Client: The target is the hydrogenase maturation factor HypA, from Archaea, and the binder is a small designed protein.

Target sequence: MHEWALAKGVISTALEVAEEKGATGIEKINIKIGSLQDVERDIFEYALGEISSGTLAEGSEMNIETVTAELECRVCGEEWEFDESKEELDEEETESIHFIPDLAHSYIRCPNCSSPDFKIEKGRGVWLDSVELRSDDSGS

Starting binder, the first baseline: QNPLKRMRIRVRLRLERLGPRVRVSFAEKVVDDDDDDEEEEYDDDAEVFYMNWEELLNLDFFRAFLREARRRRRQ

The structures and the changes in binding discussed here are all computed; none has been measured.

Client: The first round makes two swaps: leucine 13 to alanine in the binder's second strand, and leucine 59 to serine in its second helix. How does the pair fare?

Consultant: Together they are predicted to be deleterious, so the baseline stays. Leu13 packs on the target's Thr13 and pairs backbone to backbone with its Leu128, while Leu59 only grazes the target's Ser12. After the swaps, neither new residue is placed with confidence. Alanine offers less nonpolar surface than leucine, which may be part of the loss, but this round can't separate the two.

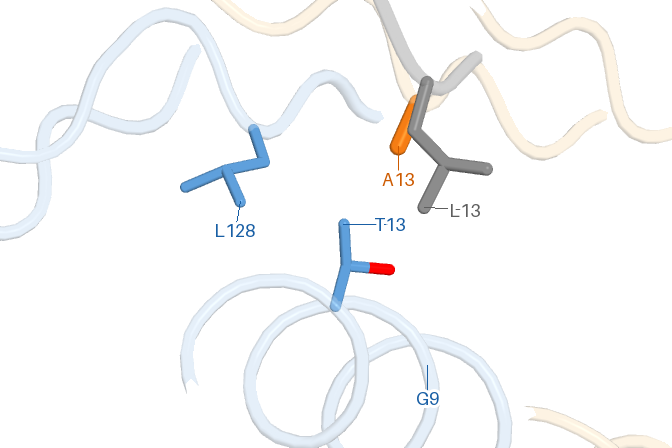
Leucine 13 to alanine, with the old side chain in gray, the new one in orange and the target's Gly9, Thr13 and Leu128 in blue. The close-ups each come from a single predicted structure, whose polar contacts are dashed; a bond that most other predictions lack is treated as absent in the text.

Client: The next round again takes leucine 13 to alanine, now with methionine 7 to leucine in the first strand.

Consultant: That pair is predicted to impair binding severely, and it is dropped. In the baseline, Met7 lies against the target's Lys21 and shares a backbone pairing with its Leu133. The model can't settle either new residue. Leucine is about as nonpolar as methionine, so polarity doesn't explain the result; a poorer fit along the strand is possible.

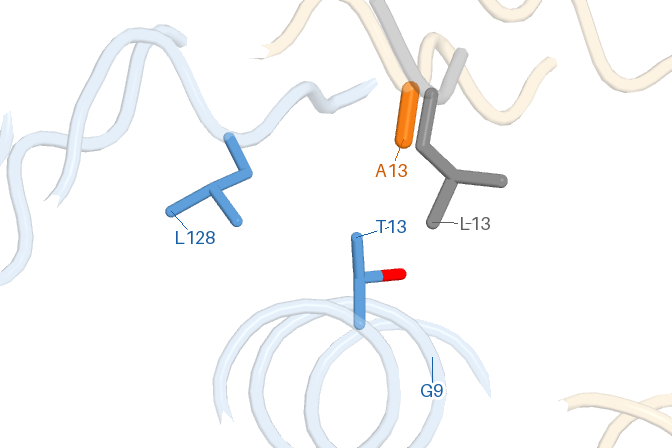
Leucine 13 to alanine, shown with the target's Gly9, Thr13 and Leu128.

Client: Now valine 11 to glutamate, in the loop between the first two strands, and arginine 67 to asparagine, in the second helix.

Consultant: The combination is predicted to be deleterious, and the baseline holds. Val11 packs on the target's Leu128 and pairs through its backbone with Asp129. Arg67 forms salt bridges with the target's Glu16 and Glu19. Neither replacement gets a reliable position. A likely reason is charge: glutamate brings a negative group close to Asp129, and asparagine can't form Arg67's salt bridges.

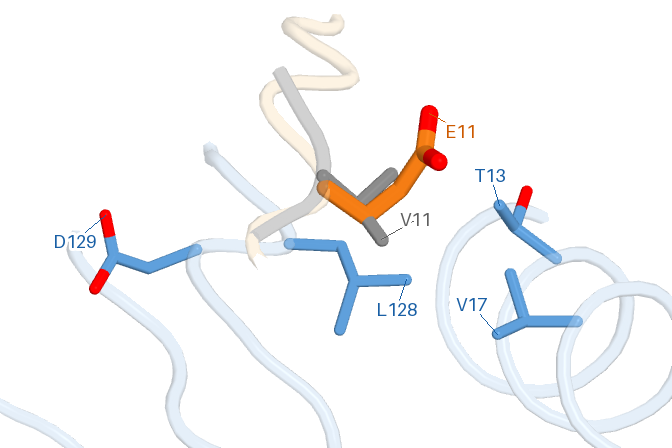
Valine 11 to glutamate, shown with the target's Thr13, Val17, Leu128 and Asp129.

Client: What about arginine 8 to glutamate in the first strand, together with phenylalanine 62 to asparagine in the second helix?

Consultant: Binding is predicted to get worse, so neither swap is kept. Arg8 rests on the target's Ser130 and Glu132; Glu8 hydrogen-bonds to Ser130 but no longer packs on Glu132. Phe62 covers the target's Gly9 and Ser12, and Asn62 finds no lasting contact. Losing a large aromatic surface probably costs something, as may placing glutamate near Glu132.

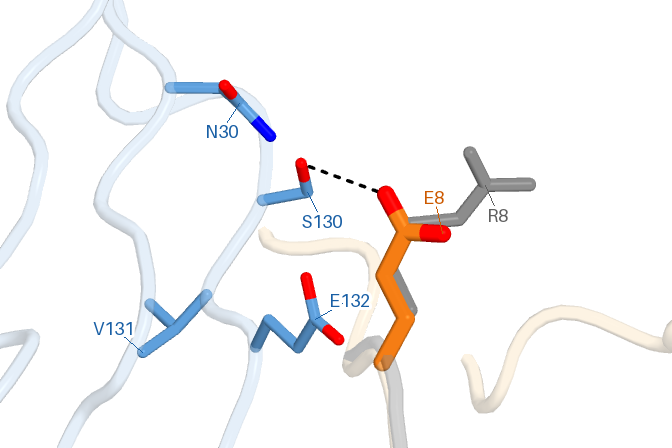
Arginine 8 to glutamate, shown with the target's Asn30, Ser130, Val131 and Glu132.

Client: The following round pairs leucine 18 to isoleucine, in the second strand, with aspartate 43 to asparagine, in a loop.

Consultant: This one is predicted to be neutral, and the baseline is unchanged. Neither position has a steady contact with the target before or after the swap, which fits the flat result. Met7 does lose its packing on the target's Lys21, with no clear penalty.

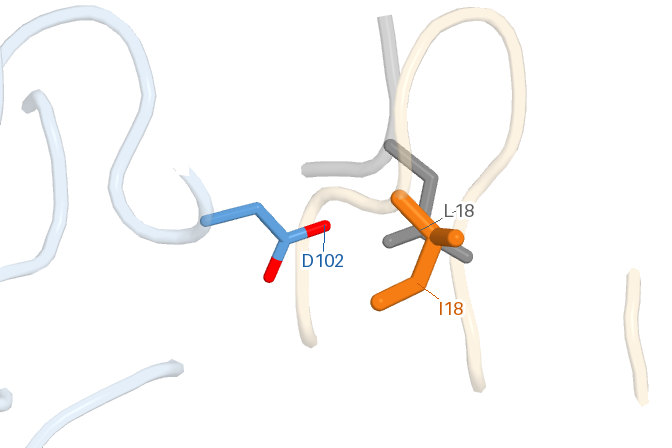
Leucine 18 to isoleucine, shown with the target's Asp102.

Client: Next are arginine 10 to lysine in the first strand and leucine 56 to valine in the first helix.

Consultant: The two together are predicted to weaken binding and are set aside. Arg10 only skims the target's Asp129 and Ser130; Lys10 gains a salt bridge with Asp129 but also sits near the positive charge of Lys32. Leu56 packs on the target's Ala5, and the smaller Val56 still does. Nearby, Leu15 lets go of Gly9 and Leu57 lets go of Lys8. Valine's smaller size may leave the helix less well packed.

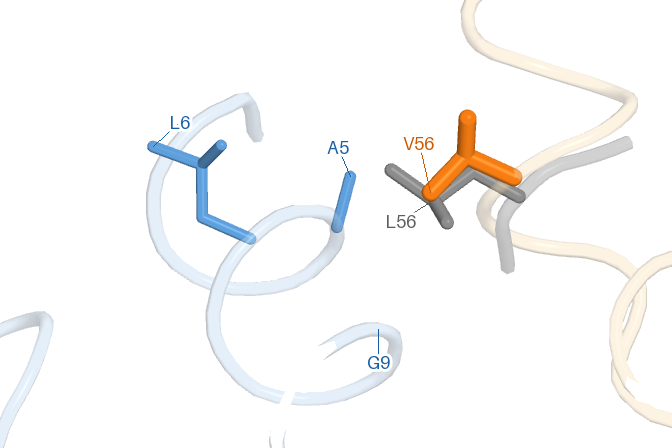
Leucine 56 to valine, shown with the target's Ala5, Leu6 and Gly9.

Client: Then position 56 goes the other way in size, leucine to phenylalanine, alongside arginine 70 to lysine in the second helix.

Consultant: This round, too, is predicted to be deleterious, and the baseline stands. Arg70 does a lot: its side chain hydrogen-bonds to the backbone of the target's Glu16, packs on Val17 and Glu20, and forms a salt bridge with Glu20. Neither Phe56 nor Lys70 is modelled with confidence. Lysine keeps the positive charge, so charge alone can't account for the drop; phenylalanine may simply be too bulky beside Ala5.

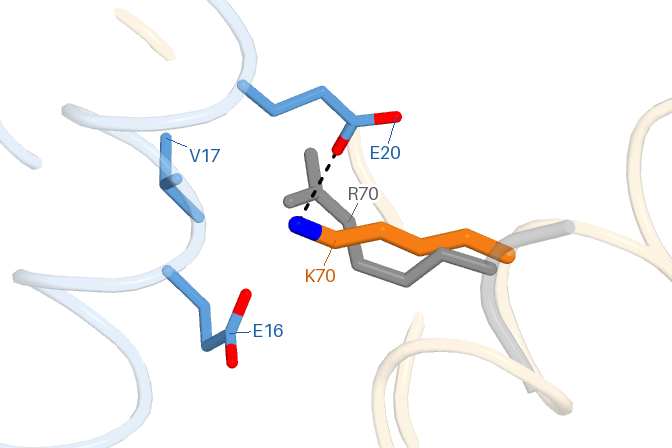
Arginine 70 to lysine, shown with the target's Glu16, Val17 and Glu20.

Client: A triple comes next: proline 3 to serine near the start of the chain, arginine 10 to glutamine in the first strand, and arginine 17 to alanine in the second strand.

Consultant: The triple is predicted to improve binding, and all three swaps enter the baseline. The contacts don't show why. Arg17 hydrogen-bonds to the target's His2 and to the backbone of Asp38, and Ala17 gives that up for a light touch on Gln37. Residues 3 and 10 stay marginal. Elsewhere, Arg8 gains a hydrogen bond to Ser130 and Arg12 a backbone pairing with Leu128.

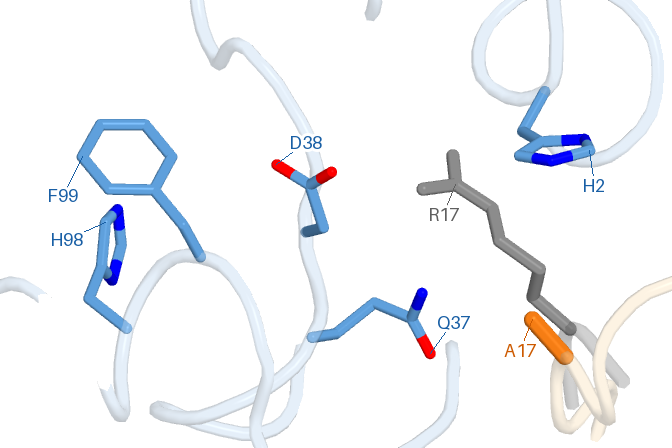
Arginine 17 to alanine, shown with the target's His2, Gln37, Asp38, His98 and Phe99.

Client: From that new baseline, glutamine 10 becomes asparagine, and leucine 15, in the second strand, becomes phenylalanine.

Consultant: Binding is predicted to improve again, and both swaps are carried forward. Residue 10 still just brushes the target's Asp129 and Ser130. Leu15 packs on Leu6 and Gly9 and pairs through its backbone with Val126; Phe15 keeps all of that and also reaches Val10. The larger aromatic side chain plausibly covers more of this nonpolar patch, though the round doesn't test it alone.

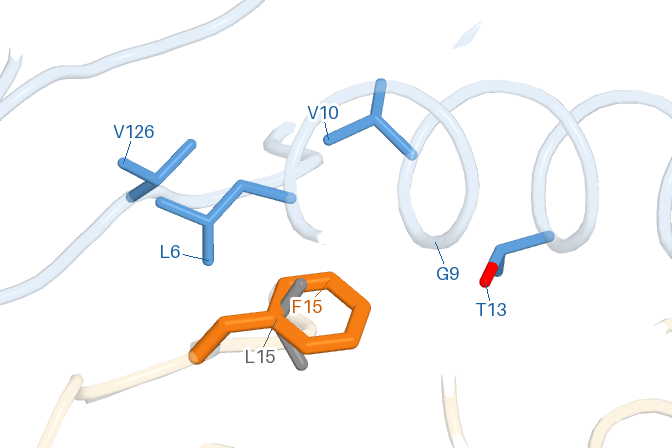
Leucine 15 to phenylalanine, shown with the target's Leu6, Gly9, Val10, Thr13 and Val126.

Client: Does leucine 13 to phenylalanine, also in the second strand, behave the same way when joined with arginine 63 to glutamine in the second helix?

Consultant: No, the pair is predicted to be strongly deleterious and is rejected. Phe13 keeps Leu13's packing on Thr13 and its pairing with Leu128. Arg63, however, has salt bridges with the target's Glu16 and Glu19, and the uncharged Gln63 merely grazes Glu16. Losing that charge pairing is a likely contributor, but a poor fit of Phe13 can't be ruled out.

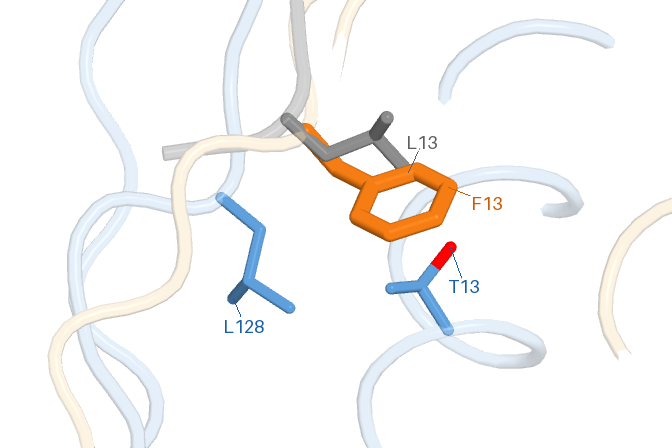
Leucine 13 to phenylalanine, shown with the target's Thr13 and Leu128.

Client: Now isoleucine 9 to valine in the first strand, with aspartate 33 to leucine in a loop.

Consultant: The change is predicted to be neutral, so the baseline stays put. Ile9 packs on the target's Val17, Lys21, Val131 and Leu133. Val9 holds on to Val17, Lys21 and the backbone pairing with Val131, but loses its packing on the two strand residues. Leu33 adds only a faint touch on Glu132. Valine is similar in character to isoleucine, which may be why little changes.

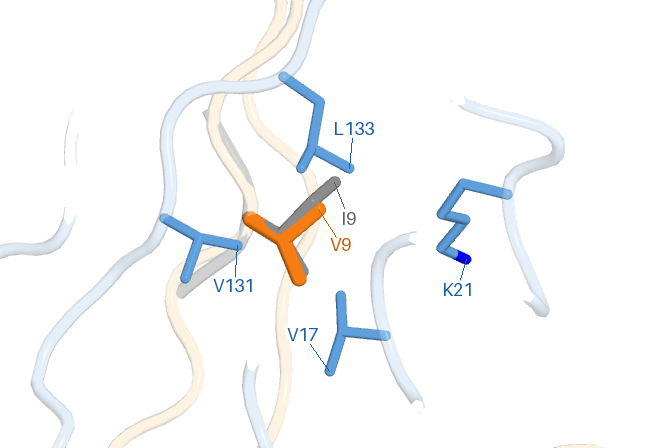
Isoleucine 9 to valine, shown with the target's Val17, Lys21, Val131 and Leu133.

Client: Another triple: leucine 4 to proline at the start of the chain, lysine 5 to arginine in the first strand, and glutamate 38 to proline in a loop.

Consultant: It is expected to make no real difference, and none of the three is kept. Pro4 packs on the target's Arg134 just as Leu4 does, Arg5 preserves the backbone pairing with Ser135, and residue 38 has no steady contact either way. Arg6 gains a salt bridge with Glu27, without a visible payoff.

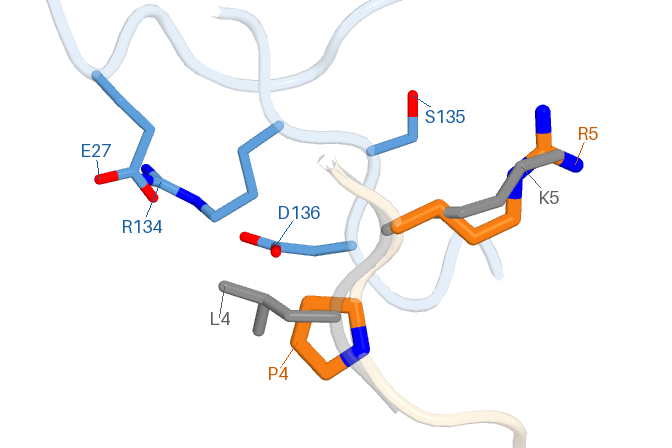
Lysine 5 to arginine and leucine 4 to proline, shown with the target's Glu27, Arg134, Ser135 and Asp136.

Client: What if methionine 7 and isoleucine 9, both in the first strand, become valine, and glutamate 16, in the second, becomes tyrosine?

Consultant: Binding is predicted to fall sharply, and the baseline is kept. Met7 packs on the target's Lys21 and Leu133, Ile9 fills the patch described earlier, and Glu16 forms a salt bridge with Arg124. The model is unsure of all three replacements. Tyrosine can't replace glutamate's negative charge, a plausible part of the loss. Valine at 9 looked harmless in its earlier pairing, so it is not the obvious culprit.

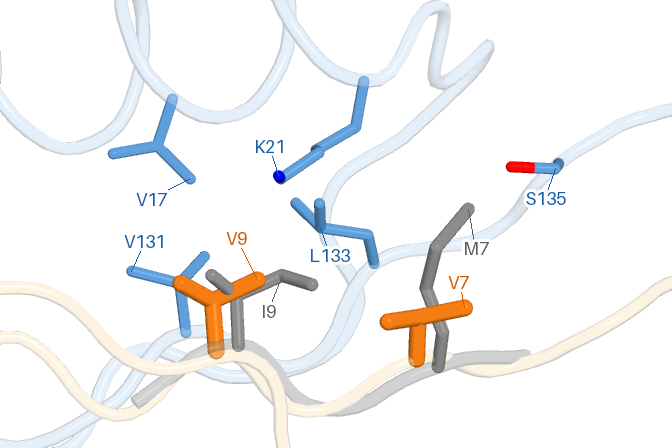
Isoleucine 9 to valine and methionine 7 to valine, shown with the target's Val17, Lys21, Val131, Leu133 and Ser135.

Client: Position 17, now alanine, is changed to threonine, and glutamate 40, in a loop, to tryptophan.

Consultant: Together these are predicted to impair binding, and both are dropped. Thr17 gains a hydrogen bond to the target's Gln37, where Ala17 had only a slight touch. Glu40 loses its weak contact with Lys122, and Trp40 settles on nothing. Arg8 also loses its bond to Ser130, and Ile9 its packing on Val131. One possible reason is that a large nonpolar tryptophan gains nothing here, but the contacts don't settle it.

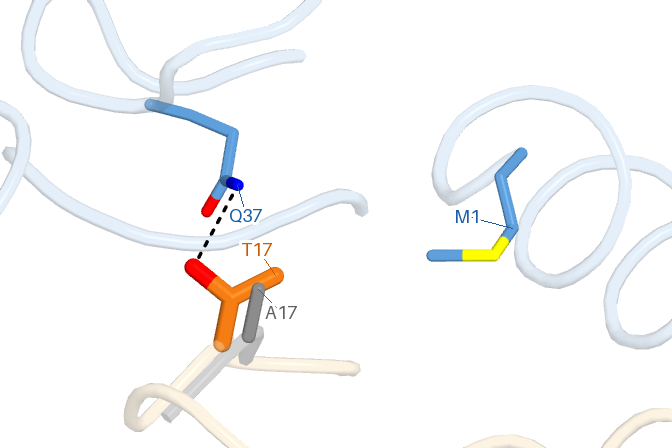
Alanine 17 to threonine, shown with the target's Met1 and Gln37.

Client: Two swaps in the second helix follow: leucine 66 to methionine and arginine 70 to glutamate.

Consultant: They are predicted to be deleterious, and the baseline is unchanged. Leu66 packs on the target's Thr13 and Glu16, while Arg70 packs on Glu20 and forms a salt bridge with it. Both replacements lose steady contact. Reversing the charge at 70 puts glutamate opposite glutamate, so repulsion is a reasonable suspect.

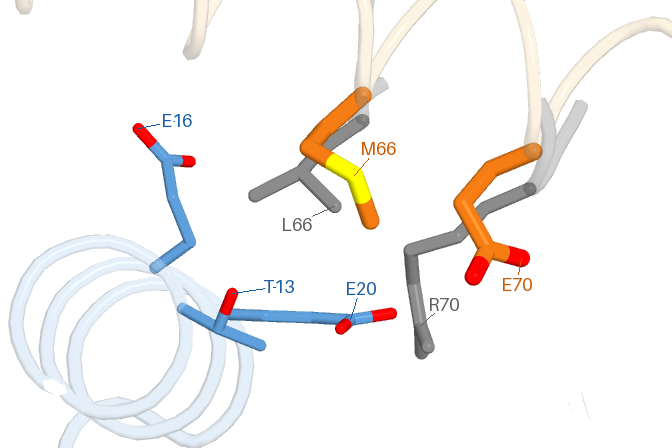
Leucine 66 to methionine and arginine 70 to glutamate, shown with the target's Thr13, Glu16 and Glu20.

Client: The next round combines lysine 5 to asparagine, leucine 56 to isoleucine and phenylalanine 62 to leucine.

Consultant: This set is predicted to weaken binding, and nothing is carried over. Asn5 keeps the backbone pairing with Ser135, and Ile56 still packs on Ala5. The visible change is at 62, where Phe62 packs on Gly9 and Ser12 but Leu62 just brushes them. The smaller, non-aromatic side chain probably covers less surface, though the other swaps may also matter.

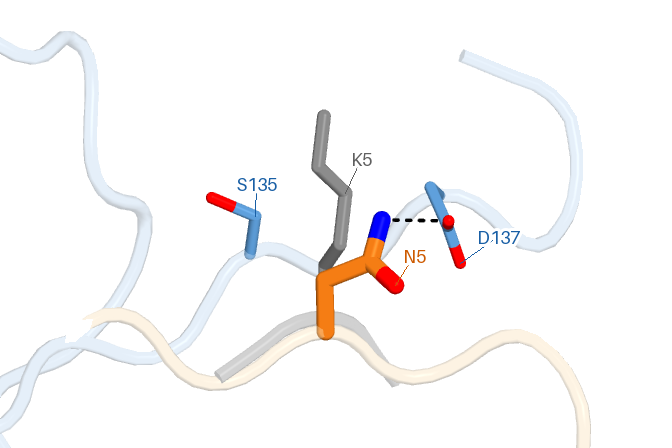
Lysine 5 to asparagine, shown with the target's Ser135 and Asp137.

Client: Lysine 5 to arginine returns, this time with leucine 59 to serine.

Consultant: The pair is predicted to be beneficial, and both swaps join the baseline. Arg5 keeps the backbone pairing with Ser135, and Ser59 touches Lys8 and Ser12 only lightly. The new contacts come from Arg63, which hydrogen-bonds to the backbone of the target's Leu15 and packs on Leu15 and Glu16. How the swaps would bring that about is unclear.

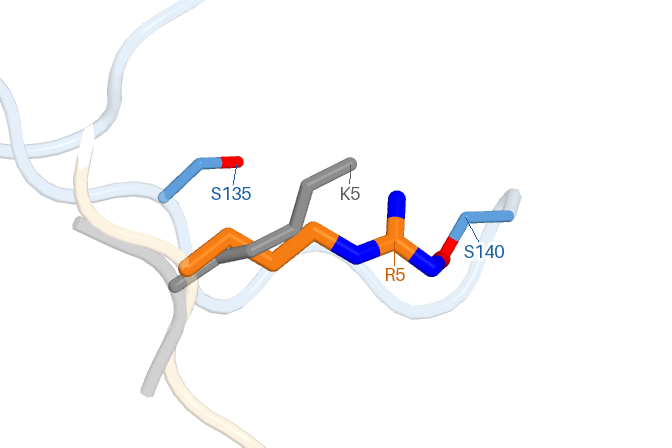
Lysine 5 to arginine, shown with the target's Ser135 and Ser140.

Client: Then alanine 17 to proline, in the second strand, and leucine 57 to alanine, in the first helix.

Consultant: Binding is predicted to improve, and both are adopted. Pro17 packs on the target's Met1 and Gln37, which Ala17 hardly reached. Ala57 gives up Leu57's packing on Lys8 but stays against Ala5, and its backbone hydrogen-bonds to Lys8. Proline's larger nonpolar surface may help, but the two effects aren't separated.

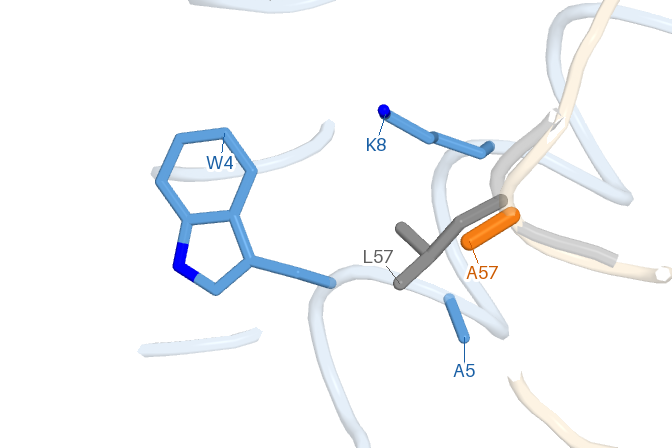
Leucine 57 to alanine, shown with the target's Trp4, Ala5 and Lys8.

Client: And phenylalanine 62 to leucine with leucine 66 to asparagine, both in the second helix?

Consultant: That pair is predicted to be highly deleterious, and the baseline is retained. Asn66 hydrogen-bonds to Thr13 and still packs on Thr13 and Glu16. Leu62 packs on Lys8 and Ser12 but leaves Gly9, and Phe15 loses its hold on Leu6. Less nonpolar and aromatic surface is the likeliest cost, and the added hydrogen bond doesn't make up for it.

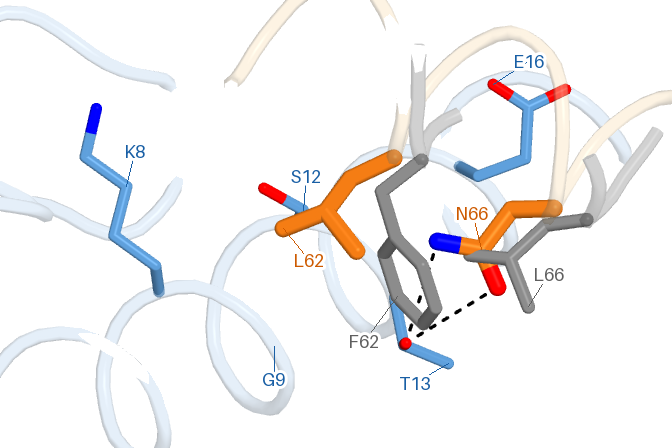
Leucine 66 to asparagine and phenylalanine 62 to leucine, shown with the target's Lys8, Gly9, Ser12, Thr13 and Glu16.

Client: Which design is best overall?

Consultant: The baseline with Pro17 and Ala57 is, and it is predicted to bind far better than the start. It carries serine 3, arginine 5, asparagine 10, phenylalanine 15, proline 17, alanine 57 and serine 59.

Final binder: QNSLRRMRINVRLRFEPLGPRVRVSFAEKVVDDDDDDEEEEYDDDAEVFYMNWEELANSDFFRAFLREARRRRRQ

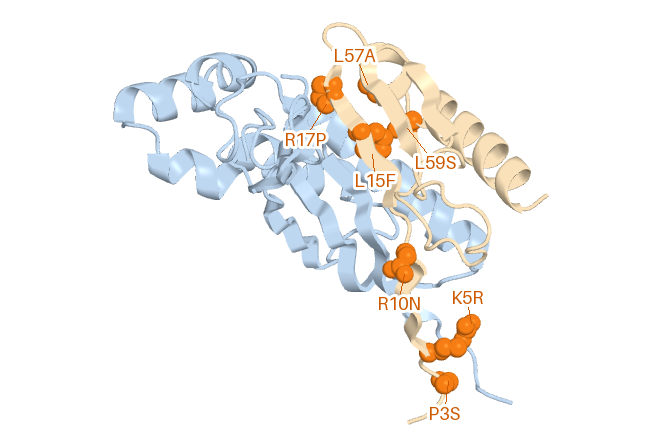
The whole final complex, with the target in pale blue, the binder in pale orange and the side chains that differ from the start as orange spheres.

Client: So what does this target want from a binder?

Consultant: The predictions favor a strand that pairs with the target's 126 to 135 stretch, backed by two helices. On the strands, Met7, Ile9, Val11 and Leu13 supply nonpolar side chains. Every round that altered 7, 11 or 13 did worse, always in company with other swaps, while valine at 9 was tolerated once. Position 15 favors a large aromatic that can cover Leu6, Gly9 and Val10. Position 17 needs no charge, and proline is the best option seen.

On the first helix, Trp53 packs on His2, Ala5 and Leu6 but was never varied. Leucine is the safest choice at 56, since valine, isoleucine and phenylalanine all appeared in losing rounds, and alanine is acceptable at 57. On the second helix, keep Phe62 and Leu66 against Gly9, Ser12 and Thr13, and keep arginines at 63, 67 and 70 facing the acidic Glu16, Glu19 and Glu20. Even lysine at 70 came in a losing round.

What to avoid is negative charge facing those glutamates, small or polar replacements at 62, and changes to Leu13 in either direction of size. Positions that scarcely touch the target, such as 3, 10 and 59, have more freedom, although lysine at 10 appeared in a losing round. Because the swaps came in groups, these are leanings rather than proven rules.